# Reshaping a nanobody's interface with CspA

The target was cold shock-like protein CspA from the Rickettsiales endosymbiont of Stachyamoeba lipophora.

Target sequence: MLQGKIKWFNYNKGYGFVQPDNGDKDVFVHISALEKAGINVNDGDLVSYELSTQKGRTSAVNLKKLD

Starting nanobody, numbered sequentially along the chain: QVQLVESGGGLVQAGGTLKLSCAASGSIDEIGIMAWYRQAPGKQRELVASIFNNGGTLYADSVKGRFTISKDNAENTLYLRMNSLKPEDTAVYYCKANVKIGKRYYLYWGQGTQVTVSS

Structure prediction before any mutation:
Amino acid sequence: MLQGKIKWFNYNKGYGFVQPDNGDKDVFVHISALEKAGINVNDGDLVSYELSTQKGRTSAVNLKKLD
Amino acid sequence: QVQLVESGGGLVQAGGTLKLSCAASGSIDEIGIMAWYRQAPGKQRELVASIFNNGGTLYADSVKGRFTISKDNAENTLYLRMNSLKPEDTAVYYCKANVKIGKRYYLYWGQGTQVTVSS
Repeated sequence: MLQGKIKWFNYNKGYGFVQPDNGDKDVFVHISALEKAGINVNDGDLVSYELSTQKGRTSAVNLKKLD
Repeated sequence: QVQLVESGGGLVQAGGTLKLSCAASGSIDEIGIMAWYRQAPGKQRELVASIFNNGGTLYADSVKGRFTISKDNAENTLYLRMNSLKPEDTAVYYCKANVKIGKRYYLYWGQGTQVTVSS
């Protein structure tokens, strides 16, 4: 289980990025991943997530908000 | 305060059609996501369909080809047209919205509307 914060998310563009806690490069997150997780996010929110790689593209999935 | 109010539920025979509505009201600067969820007795609430600000949609596999999500941005109203209804579609259907108020998005849920599909 990885942890990070929402660097920014743009609901009009339908994507954003997670900034990992471990200093790794930012991870792409698509709006469908938010909806599949049933969560609402704002910039700076703390999240746990998993990496998913499809056709060489890595994204954050299975997101959960952290308190 | 934002309110979401669902309507259009009811009892229908298998193979039938229903159209659900969800009206959003209150102090709303923008709606980013609107969605329908459902919860059958003894089951967890599950996503049925979502519609995003960029025009994209997401459907559960169990409803693809049968249900159509749409919205009226001028009226802040979400719709779900349900065709070819099956007994397994029986559930309370909830409207959900990610609503921008000021600079932040907040999550709101409606109270739900019962859909019952008889065999």

Every structure and outcome here came from computed predictions, not from measurements of binding.

## The CDR loops and the target's helix

The first mutant combined I33D in CDR1 with L58D in CDR2. The modelled interface deteriorated sharply, and no reliable pose emerged. Binder I33 had rested against target Y11 and I31, and binder L58 against target E35 and K36. Both aspartates removed hydrophobic surface and probably brought negative charge too near the target's E35.

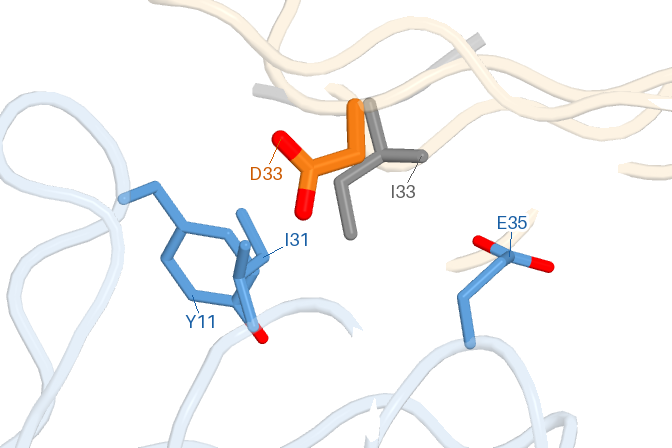
I33D overlaid on the earlier pose near target Y11, I31 and E35, with the old side chain gray, the new one orange and target residues blue. The close-ups each come from a single predicted structure, whose polar contacts are dashed; the text goes by what most predictions agree on, which may be fewer bonds.

With N98Q and Y105R in CDR3, the modelled interface held about steady, and the starting design stayed. Glutamine kept the hydrogen bond to target N40 and added bonding and packing with Y11. Arginine, like tyrosine, lay against target Y11 and preserved the backbone hydrogen bonds to N40 and N42, which may explain the tolerance.

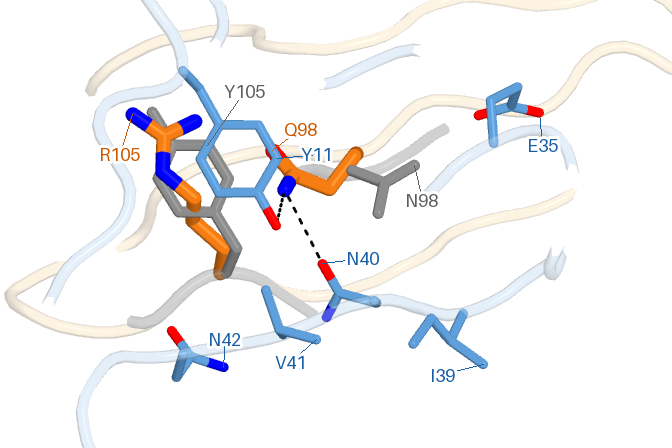
N98Q and Y105R beside target Y11, N40 and N42.

N53R and N54S, both in CDR2, made the modelled interface deteriorate badly. Arginine still hydrogen-bonded to target N12 and also packed against it, while binder position 54 remained peripheral. Binder F52 and L58 lost contact with target E35, hinting at a shifted loop, but the contacts did not clearly explain so large a drop.

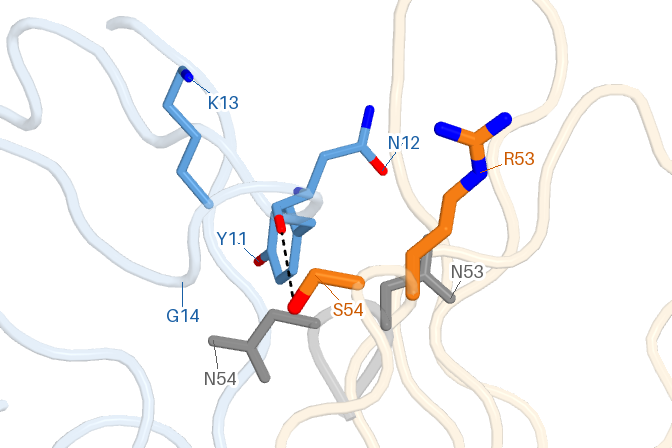
N53R and N54S near target Y11, N12, K13 and G14.

Pairing S50T in CDR2 with R104Q in CDR3 brought a steep deterioration, with no dependable pose. Binder S50 had sat against target E35, and binder R104 against target N42. Threonine's extra methyl may have crowded the helix, or glutamine may have lacked arginine's reach and charge.

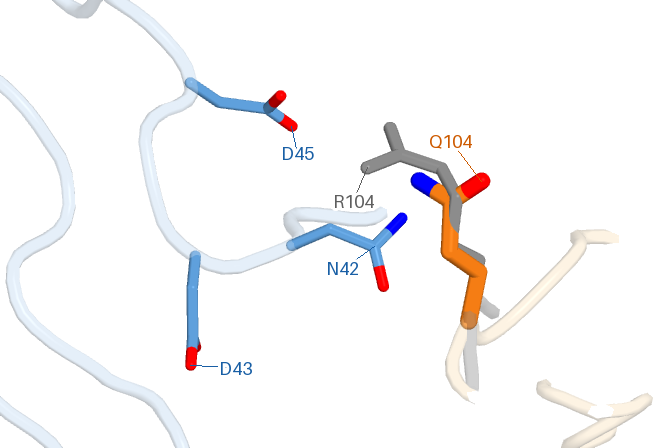
R104Q beside target N42, D43 and D45.

## Around the target's G38–N42 loop

Next came E30W in CDR1 and L107M in CDR3. The modelled interface improved, making this the best design so far. Tryptophan traded a hydrogen bond with target N12 for packing, and methionine reached target I39 as well as N40, perhaps because its unbranched chain could follow the loop. Either change could have driven the gain.

Other contacts shifted too: binder I33, Y37 and L47 gained packing with target E35, G38 and K36, respectively. Meanwhile, target E35 lost its hydrogen bond from binder Y37 and its packing with binder F52 and L58.

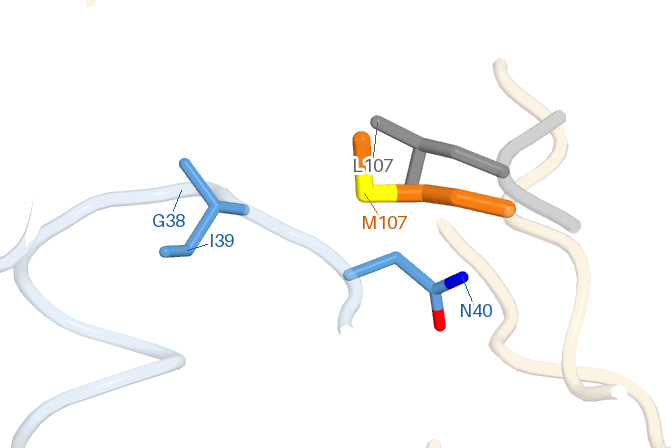
L107M beside target G38, I39 and N40.

On that new background, Y106S with M107N caused a large deterioration. Binder position 106 only grazed target N40 before and after, whereas asparagine at 107 kept target N40 but lost I39. A short polar amide was probably a poor partner for that isoleucine, though the lost tyrosine might also have supported CDR3.

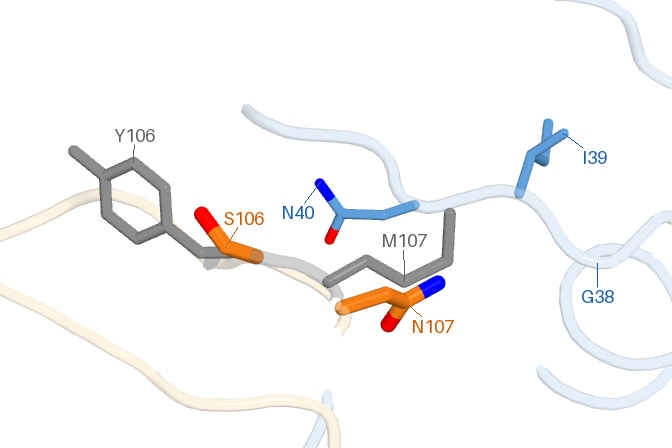
Y106S and M107N near target G38, I39 and N40.

A35H in CDR1 was then tried with N98Q, and the modelled interface deteriorated severely, leaving no trustworthy pose. Binder A35 had lain just within reach of target E35, while binder N98 touched target Y11 and hydrogen-bonded to N40. Since N98Q had been tolerated in another pairing, suspicion fell on histidine crowding a space suited to alanine.

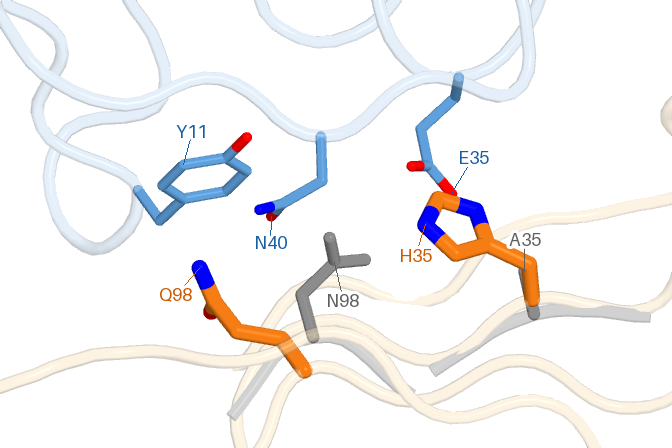
A35H and N98Q overlaid on the earlier pose, with target Y11, E35 and N40.

Two asparagines, L58N and Y105N, produced a major deterioration, and the nanobody could not be placed with confidence. Binder L58 had contacted target S32. Binder Y105 had leaned on target Y11, with backbone hydrogen bonds to N40 and N42. Such bonds need no particular side chain, but a large one against Y11 may have held them in position.

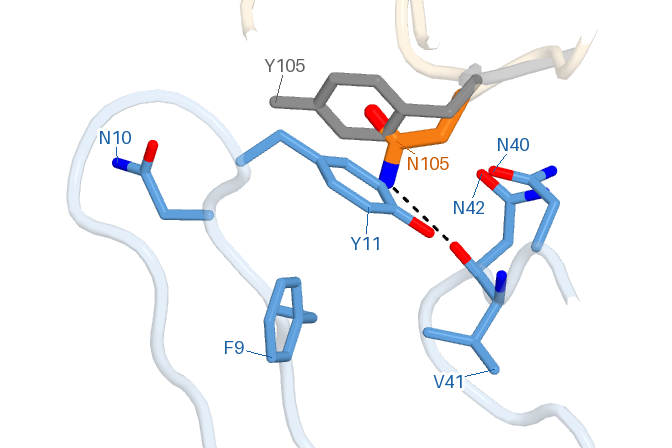
Y105N among target Y11, N40, V41 and N42.

When the reversion W30E was joined by M107A, the modelled interface deteriorated greatly. Glutamate recovered its hydrogen bond to target N12, but alanine lost target I39 and scarcely reached N40. Binder Y37 and L47 also let go of target G38 and K36. A new salt bridge between binder R104 and target D45 apparently could not make up for the missing packing.

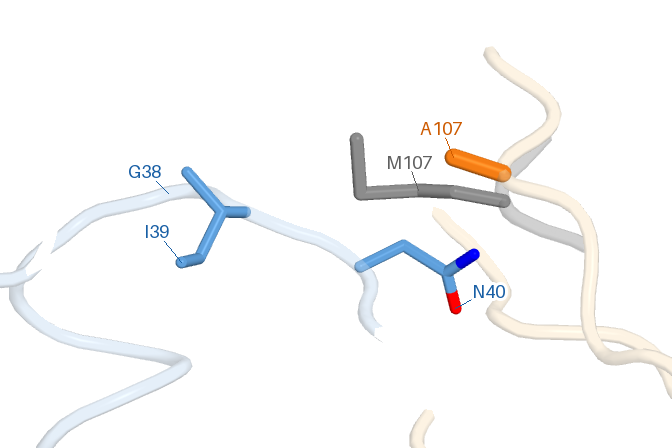
M107A beside target G38, I39 and N40.

The mutant carrying N98Y and R104N deteriorated sharply and gave no credible pose. Binder N98 had fitted between target Y11 and N40, where a tyrosine ring may have been too bulky. Shortening binder R104 could also have cost its contact with target N42.

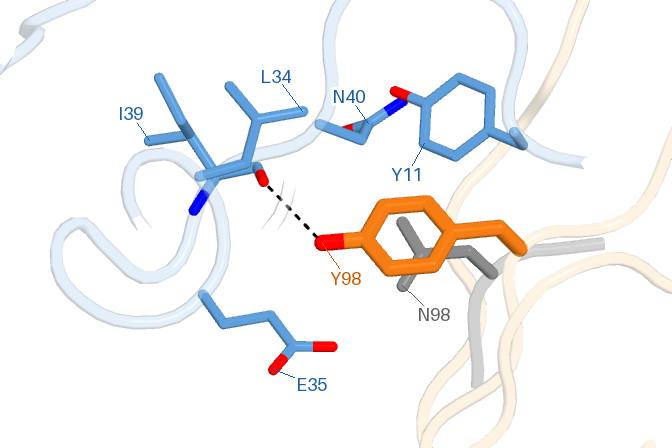
N98Y among target Y11, L34, E35, I39 and N40.

## The target's Y11–I31 patch and I39–N40 edge

F52D and N53Q in CDR2 led to a deep deterioration of the modelled interface. Binder F52 had covered target I31, whereas aspartate found no lasting contact. Glutamine engaged target N12 more closely than before, through packing and hydrogen bonds that included its backbone. Those polar gains seemed unable to replace a hydrophobic contact.

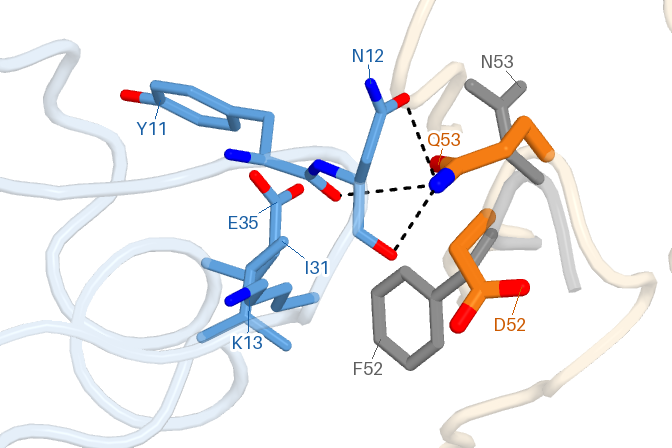
F52D and N53Q near target Y11, N12, I31 and E35.

With F52Y and M107L, the modelled interface deteriorated heavily. Tyrosine still met target I31, while leucine kept target N40 but lost I39. That loss was one plausible cause, and the cost of accommodating tyrosine's hydroxyl was another.

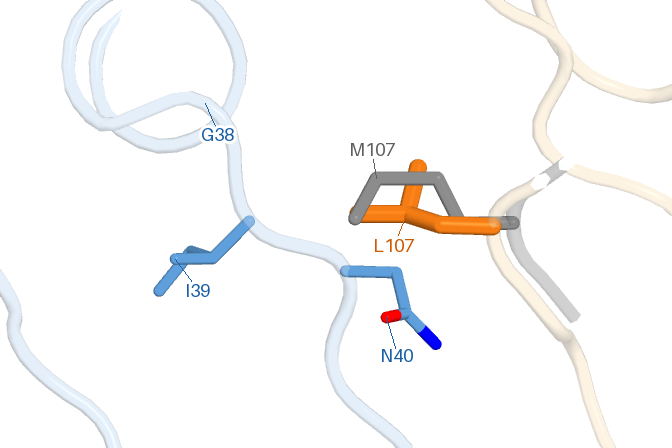
M107L beside target G38, I39 and N40.

G32Y and I33V in CDR1 improved the modelled interface, and both entered the best design so far. Where glycine had made no consistent contact, tyrosine lay against target Y11 and N12. The smaller valine kept target E35 but gave up I31, and binder F52 regained its contact with E35. Added aromatic surface or an easier fit for valine could have helped.

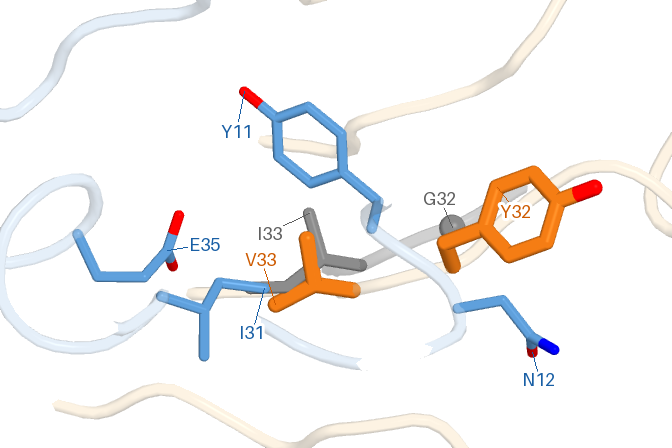
G32Y and I33V near target Y11, N12, I31 and E35.

F52Y and M107L were retried on this background, and the modelled interface deteriorated, though less than before. This time leucine held both target I39 and N40, while tyrosine kept target I31 but lost E35. Losing I39 therefore could not be the whole explanation for this pair.

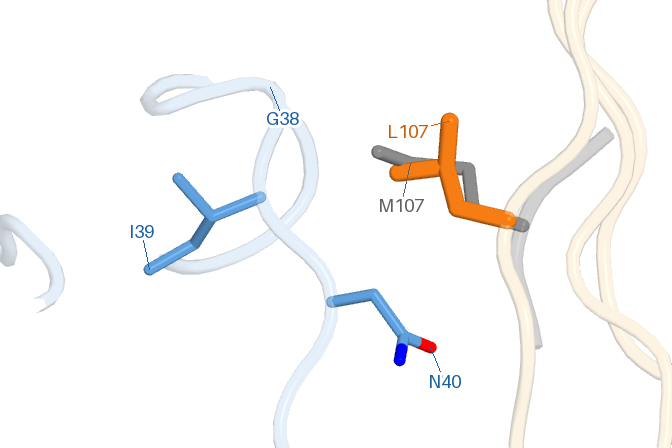
M107L with target G38, I39 and N40.

Y106Q together with M107H brought a severe deterioration. Binder position 106 stayed marginal, and histidine hydrogen-bonded to target N40 while losing I39. Binder N98 left target Y11 and N40 to bond with E35, and binder K96 gained a bond to the backbone of target G38. Again, new hydrogen bonds appeared to be poor compensation for nonpolar packing.

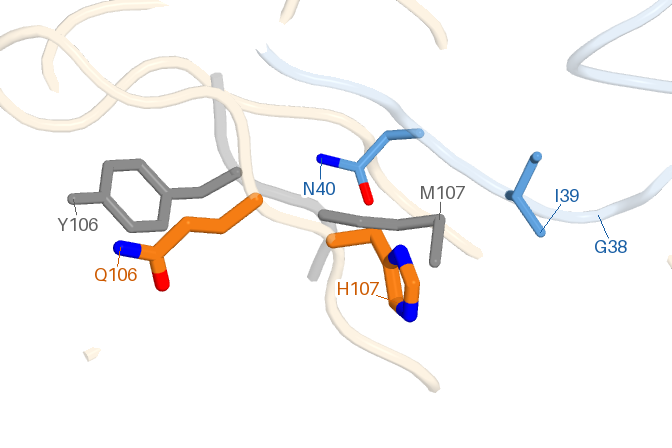
Y106Q and M107H near target G38, I39 and N40.

The reversion Y32G came with I101L in CDR3. The modelled interface improved, and both changes were kept. Glycine only brushed target Y11, but binder V33 now reached target Y11 and I31 as well as E35, while binder F52 lost E35. Removing the ring may have let valine settle in. Neither residue at binder position 101 touched the target consistently, so the contacts could not explain any contribution from it.

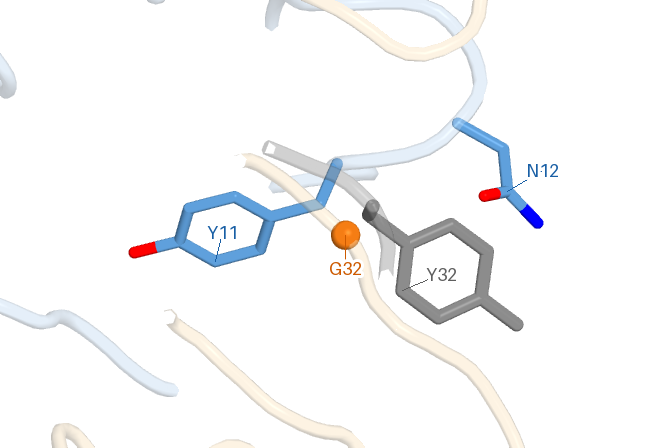
Y32G beside target Y11 and N12.

## The whole interface

That mutant was the best overall, differing from the start by E30W, I33V, I101L and L107M. Its modelled interface was greatly improved and confidently predicted.

Final sequence: QVQLVESGGGLVQAGGTLKLSCAASGSIDWIGVMAWYRQAPGKQRELVASIFNNGGTLYADSVKGRFTISKDNAENTLYLRMNSLKPEDTAVYYCKANVKLGKRYYMYWGQGTQVTVSS

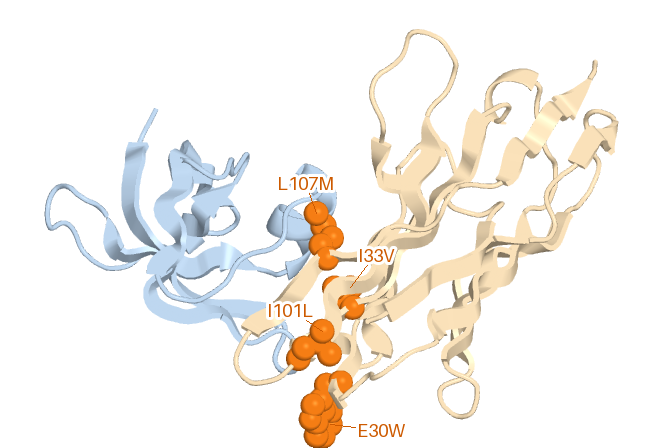
The final complex, with the target pale blue, the binder pale orange and side chains that differ from the start as orange spheres.

The predictions favored hydrophobic cover for the target's helix and nearby Y11. A compact valine at binder position 33 met target Y11, I31 and E35, phenylalanine at 52 covered target I31, and leucines at 47 and 58 lay against target K36. The charge of target E35 was answered by a salt bridge from binder K96 and a hydrogen bond from the small S50, while binder Y37 bonded to its backbone.

Along the target's G38–N42 loop, they favored a flexible, nonpolar methionine at binder position 107 and a modestly sized amide at 98 for target N40. Binder R104 rested on target N42, and a large side chain at binder position 105 covered target Y11 beside backbone hydrogen bonds to N40 and N42. Binder W30 and L101 were retained without clear contacts in the final model.

Because changes always came in pairs, each preference remained an inference. The predictions argued against aspartate at the binder's hydrophobic positions 33, 52 and 58, extra bulk at 35 and 50, tyrosine at 52 or 98, shorter side chains at 104 and 105, and small or polar residues at 107. Above all, they tended to favor keeping the packing on target I31 and I39 over trading it for more hydrogen bonds.